Designing a minibinder against a Paenibacillus DinB family protein

A surface that mixes aromatic rings with charged groups asks two things of a binder: cover the greasy parts, and leave no charge buried without a partner. Our target, a DinB family protein from Paenibacillus, offers such a surface, and a 64-residue minibinder meets it with its first helix and the loop that follows. Every structure here is modelled, and every effect on binding is predicted from those models rather than measured.

The target sequence, possibly one domain of the protein: MSAELEPLLVVFKEWVEFARSLQEQSEDIWNSSLEEGKWTIKDIVCHIMLWDKYFYEEAVHKMATGQPVALELGDFDEFNKQAMVYAKTISIQELVDKAVFYREAIISDIRTMPAHVIEQNSKDPSNKFNLTEYLHDFIWHDQHHINPIKDFLN

The starting binder: RLTKVETERRLMRVQIRLPPPGYGSMLTEAQIDALEAEKRRLKRKLRRYNNGELTDNPDDADDD

Each variant makes one replacement in the template, meaning the best design so far, and is compared with it.

Arg9→Tyr, in the binder's first helix, is evaluated for its effect on binding, and the predicted call is unfavorable. Arginine hydrogen bonds to the backbone of target Pro125 and Asn127, lies against Lys128 and forms a salt bridge with Glu133. Tyrosine cannot supply that charge, a plausible cause, though the variant's placement is too uncertain to say what the ring touches.

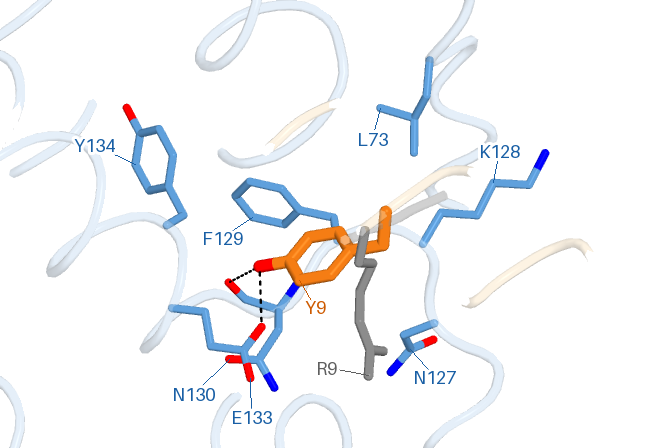
Arg9→Tyr near target Asn127, Lys128 and Glu133, with the old side chain gray, the new one orange and target residues blue. Each close-up shows one of several predicted models, with close polar atoms joined by dashes; the description keeps to bonds found in a majority of the models.

With Glu8→Asn, predicted binding stays put. The binder's glutamate only grazes target Lys128, and asparagine only grazes target Leu73. Binder Arg13 and Leu27 pick up contacts with target Glu133 and Trp140, to no net benefit, so the template keeps its glutamate.

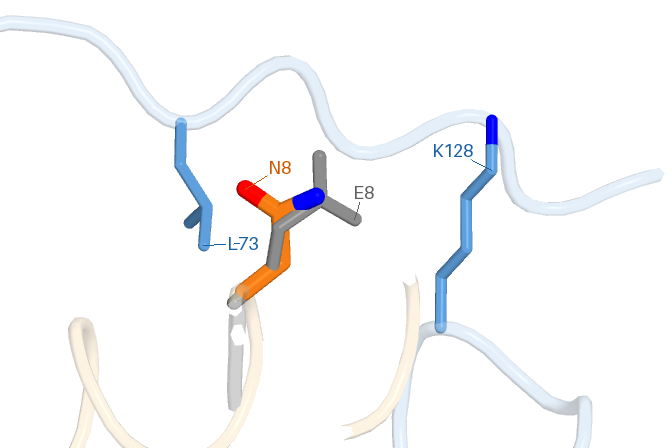
Glu8→Asn with target Leu73 and Lys128.

Arg9→Lys is predicted to be neutral for binding. Lysine gives up the backbone hydrogen bonds but still rests on target Lys128 and pairs with Glu133. This suggests that a long, positive side chain matters more than those hydrogen bonds. Arginine stays.

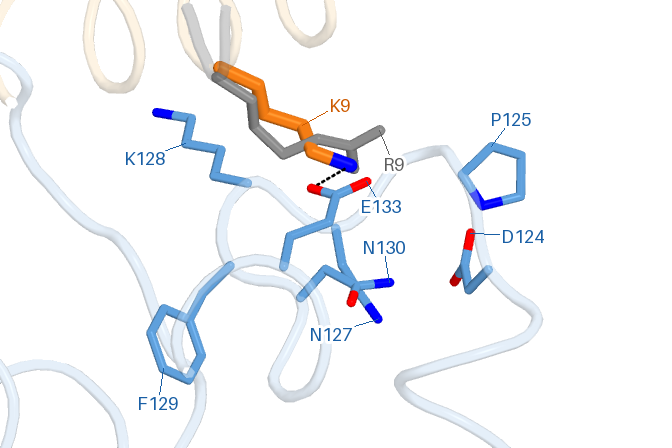
Arg9→Lys beside target Pro125, Asn127, Lys128 and Glu133.

For Arg10→Gln, the computed call is favorable. Neither side chain at this first-helix position touches the target consistently. Binder Arg13 gains contact with target Glu133, and binder Leu27 with target Trp140, but both also appeared with Glu8→Asn, so the contacts do not explain the gain. Gln10 enters the template.

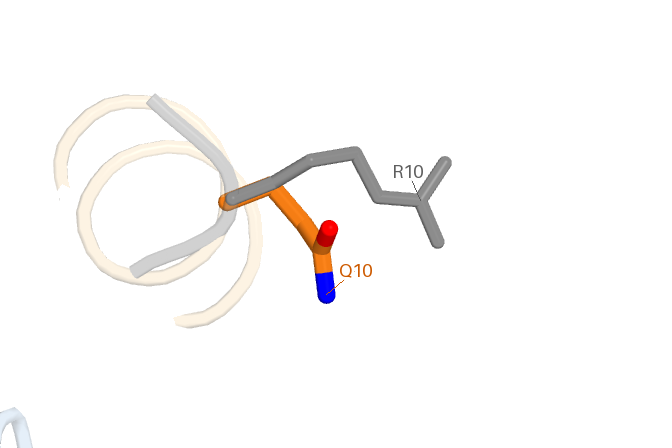
Arg10→Gln, with no target residue close enough to draw.

What happens with Leu27→Tyr, in the binder's loop, is that predicted binding goes down. Both side chains lean on target Trp140, so the larger, stiffer ring finds no new partner. The contacts give no clear reason for the drop, and leucine remains.

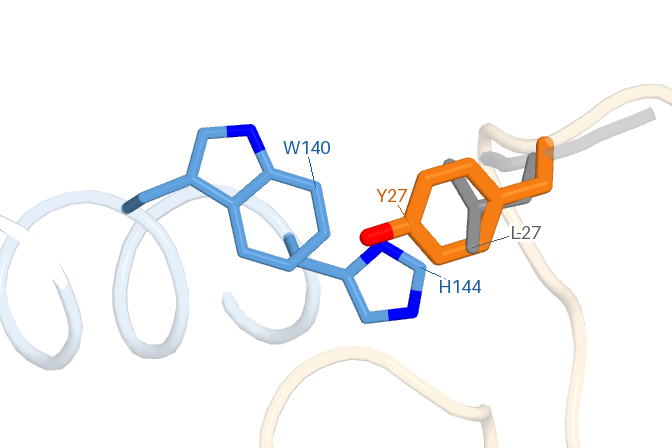
Leu27→Tyr next to target Trp140 and His144.

Met12→Phe is predicted to be unfavorable for binding. From the first helix, methionine nestles against target Phe55, Leu71 and Phe76. Phenylalanine reaches Trp51, Phe55, Leu73, Phe76 and Phe138, and binder Ile16 gains contact with target Phe76. Touching more need not mean fitting better: a flexible methionine may settle among these rings in a way that a rigid ring cannot.

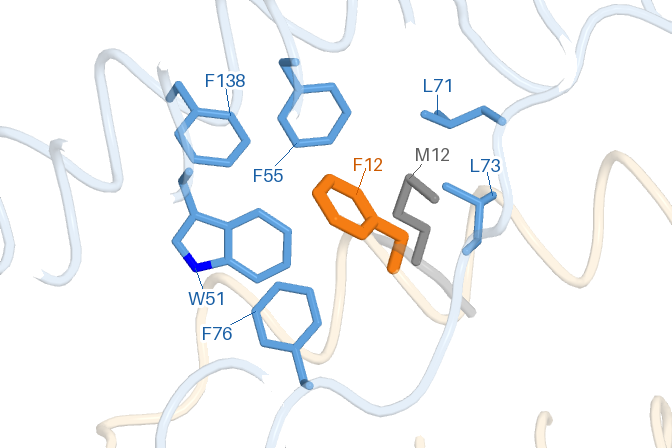
Met12→Phe among target Trp51, Phe55, Leu71, Leu73, Phe76 and Phe138.

When Arg9→Phe is evaluated, the predicted call is strongly unfavorable. The variant has no reliable pose, so its contacts cannot be read. Phenylalanine offers neither a charge for target Glu133 nor a side-chain donor for the nearby backbone, which probably makes it a poor match for this polar spot.

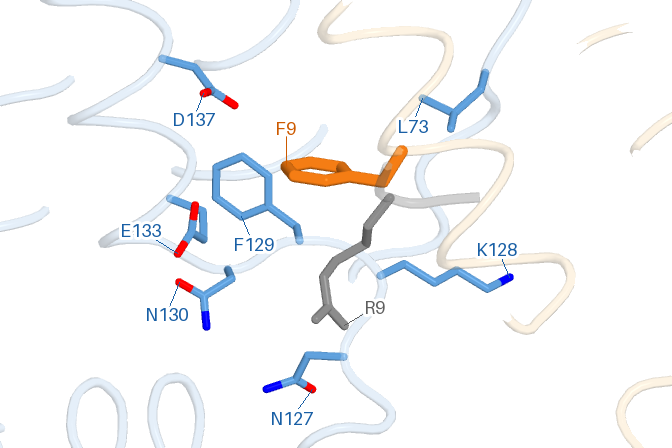
Arg9→Phe near target Asn127, Lys128, Phe129 and Glu133.

With Leu46→Met, modelled binding holds level. The position lies in the binder's second helix, where neither residue makes lasting contact with the target. Exchanging one hydrophobic side chain for another appears to matter little here, and the template is unchanged.

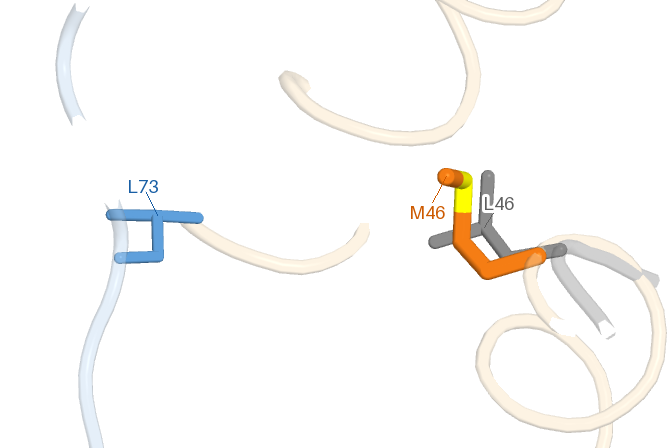
Leu46→Met with target Leu73.

Tyr23→Phe is neutral for predicted binding. This binder loop tyrosine sits against target Trp39, Ile44 and His145, and also hydrogen bonds to His145. Phenylalanine loses the hydrogen bond but keeps all three neighbors, so the ring seems to do most of the work. Tyrosine is retained.

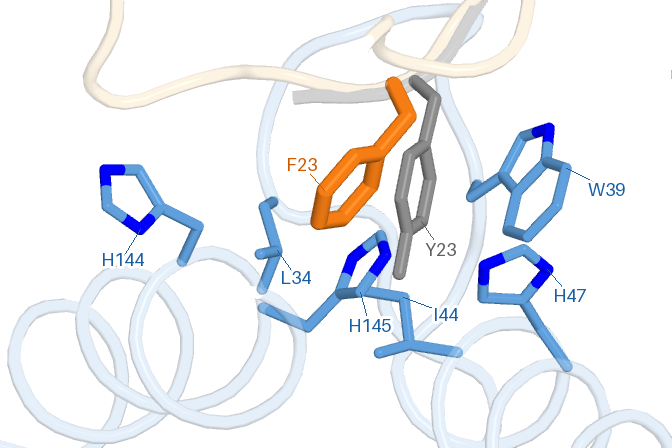
Tyr23→Phe against target Trp39, Ile44 and His145.

The computed verdict on Arg9→Gln is unfavorable. Glutamine keeps the hydrogen bond to the backbone of target Asn127 and the contact with Lys128, but loses the bond to Pro125 and the salt bridge with Glu133. Binder Arg13 also slips off Glu133. New contacts, from binder Glu8 to target Lys128 and a salt bridge from binder Lys39 to target Asp77, do not compensate. Of the replacements tried for Arg9, only lysine holds level, which points to positive charge as the requirement.

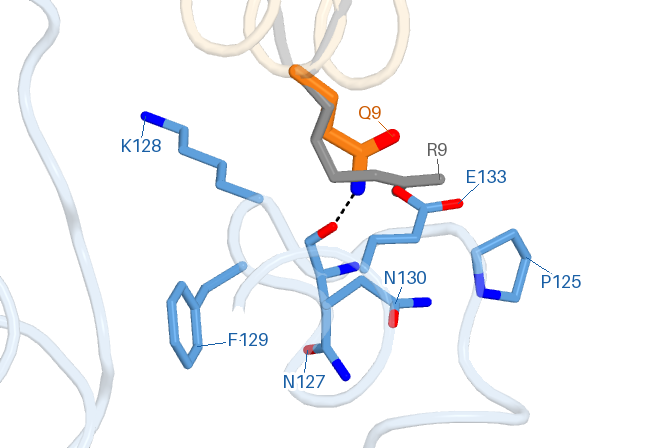
Arg9→Gln beside target Pro125, Asn127, Lys128 and Glu133.

Predicted binding stays where it is with Gly22→Glu. This binder loop residue hydrogen bonds to target Trp39 backbone to backbone, and the bond survives the addition of a side chain. Glutamate also brushes Trp39, and the backbone of binder Pro21 gains a hydrogen bond to target Lys38, but neither brings an advantage. Glycine stays.

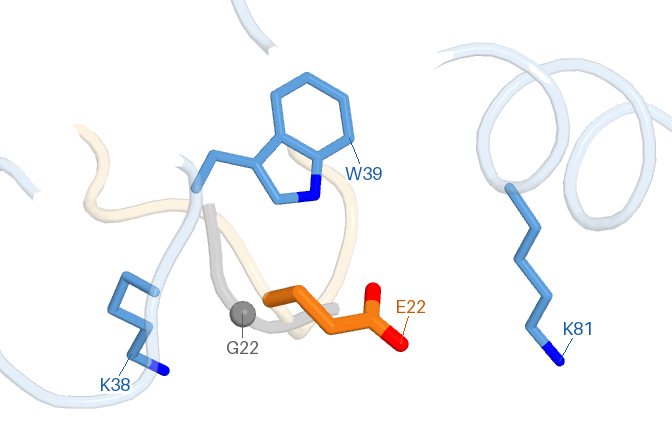
Gly22→Glu near target Lys38 and Trp39.

Gly24→Asp is predicted to be favorable for binding. Glycine at this loop position has no regular target partner, while aspartate lies against target Glu35, putting two negative charges close together. Binder Met26 also loses touch with target His144. Those changes do not account for an improvement. Perhaps aspartate steadies a loop that glycine leaves floppy, or benefits from target Lys38 nearby. Asp24 joins Gln10 in the template.

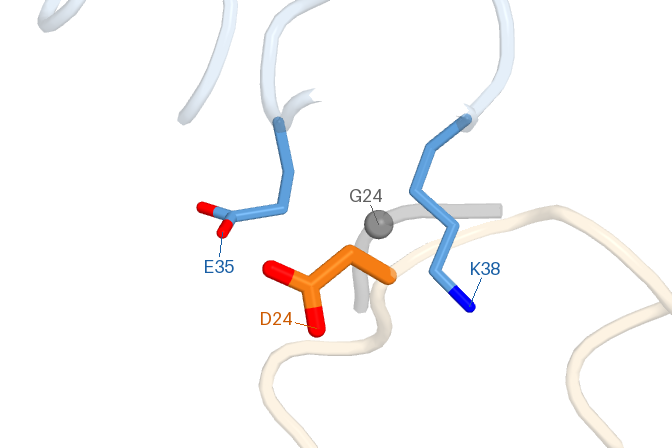
Gly24→Asp with target Glu35 and Lys38.

Met12→Phe is evaluated on this updated template, and the predicted call is strongly unfavorable. Methionine here touches target Phe55 and Phe76, and the ring again adds Trp51, Leu73 and Phe138. Meanwhile binder Glu6 leaves target Pro125, and binder Arg13 loses its salt bridge with target Glu133. One reading is that making room for the ring shifts the helix away from its other partners.

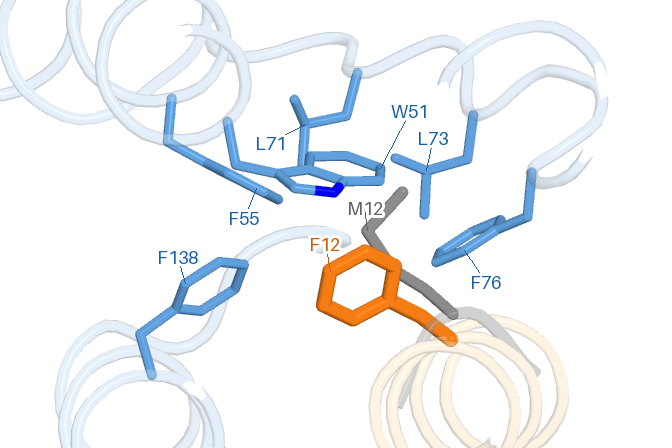
Met12→Phe surrounded by target Trp51, Phe55, Leu73, Phe76 and Phe138.

With Met26→Phe, expected binding falls. The binder's methionine rests on target Pro148, and phenylalanine keeps that contact while extending to Asn147. An extra contact with a polar amide may offer too little to pay for accommodating a bulky hydrophobic ring, and the replacement is not kept.

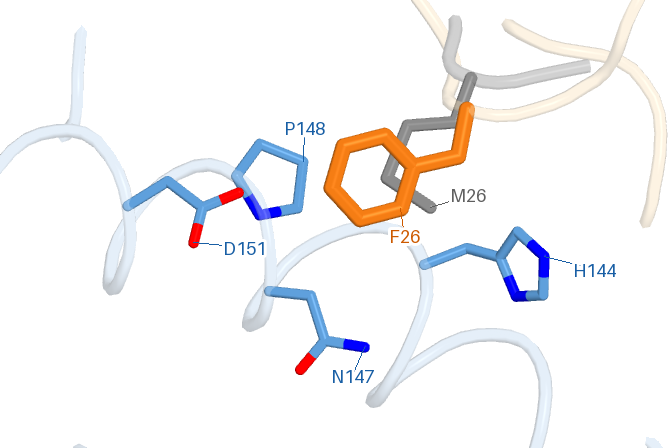
Met26→Phe near target Asn147, Pro148 and Asp151.

Arg17→Ser is strongly unfavorable for predicted binding. In the template, this first-helix arginine lies against target Trp140, with Asp137 close by, a natural setting for a long, positive side chain. Serine is probably too short to reach either. The variant cannot be placed with confidence, however, so that explanation is tentative.

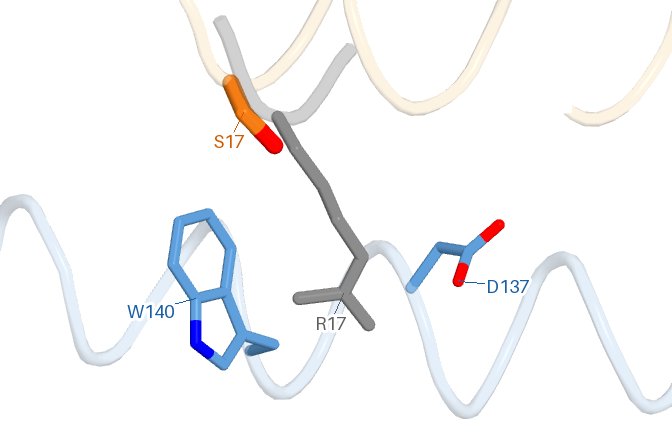
Arg17→Ser with target Asp137 and Trp140.

For Met26→Arg, the modelled call is favorable. Arginine preserves methionine's contact with target Pro148 and adds a salt bridge to Asp151, while binder Ile16 gains contact with target Trp51. Arginine's hydrocarbon stem can cover the proline as its charged tip reaches the acid, which likely explains why it helps where phenylalanine does not. Arg26 goes into the template.

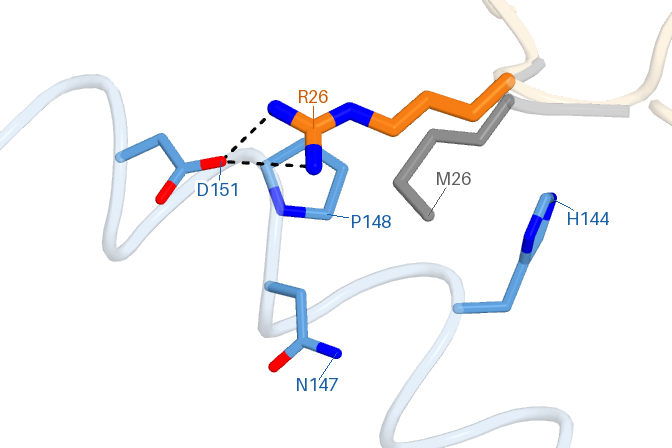
Met26→Arg beside target Pro148 and Asp151.

What happens with Pro21→Ile is that predicted binding stays put. Either residue at this binder loop position makes a backbone hydrogen bond to target Trp39. Isoleucine additionally touches target Asp77, but a greasy side chain presumably has little to gain from a carboxylate. Proline remains.

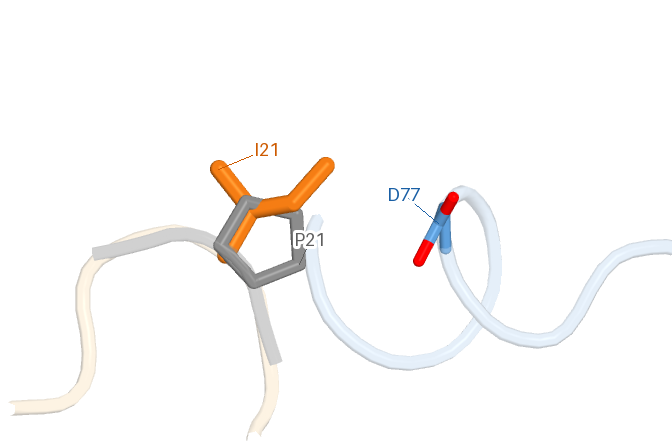
Pro21→Ile next to target Asp77.

Ala61→Glu is computed to be neutral for binding. The position is in the binder's already acidic tail, and neither residue settles against the target. The added charge has no evident partner, and the template keeps alanine.

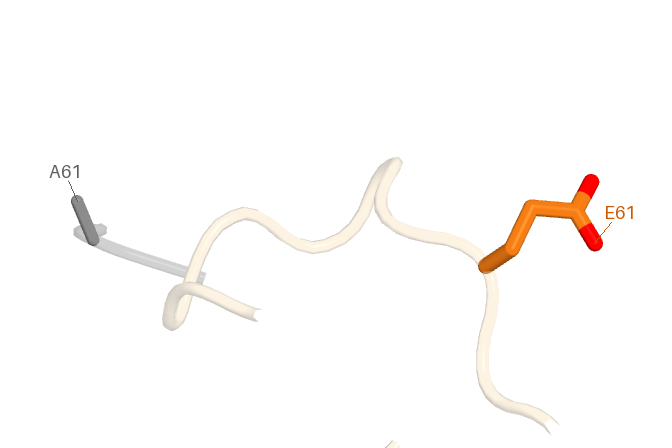
Ala61→Glu, with the old binder laid onto the new pose and no target residue close enough to draw.

The best design overall carries Arg10→Gln, Gly24→Asp and Met26→Arg. It is predicted to bind far better than the starting design, and its interface is modelled with confidence.

The final binder: RLTKVETERQLMRVQIRLPPPGYDSRLTEAQIDALEAEKRRLKRKLRRYNNGELTDNPDDADDD

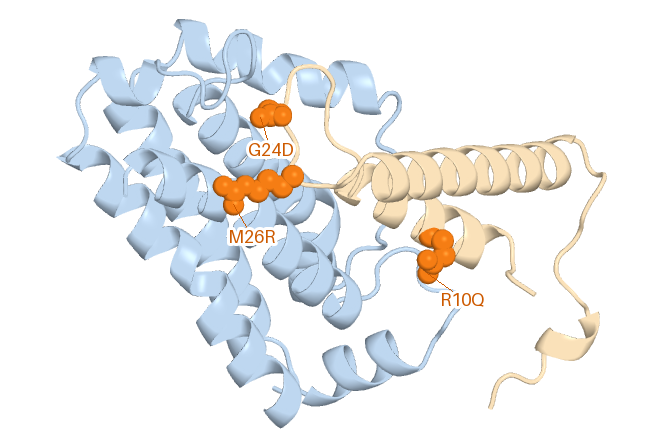
The final complex, with the target pale blue, the binder pale orange and the side chains that differ from the start as orange spheres.

The predictions favor a binder that flanks a hydrophobic center with long, positive side chains. Binder position 9 wants arginine or lysine to pair with target Glu133. In the final model, binder Arg13 forms salt bridges with target Glu133 and Asp137, and binder Arg17 pairs with Asp137 while covering Trp140. At the center, binder Met12 and Ile16 share the target's aromatic patch around Trp51, Phe55, Phe76 and Phe138, with flexible methionine preferred to phenylalanine at 12.

In the binder's loop, the predictions favor arginine at 26 to span target Pro148 and Asp151, and accept either tyrosine or phenylalanine at 23 against target Trp39, Ile44 and His145. Binder positions 21 and 22 hold target Trp39 through their backbones and tolerate the side chains tried. Gln10 and Asp24 are preferred too, although their contacts do not show why. The changes to avoid, by these predictions, are removing the charge at 9, cutting Arg17 down to serine, and putting aromatic rings at 12, 26 or 27.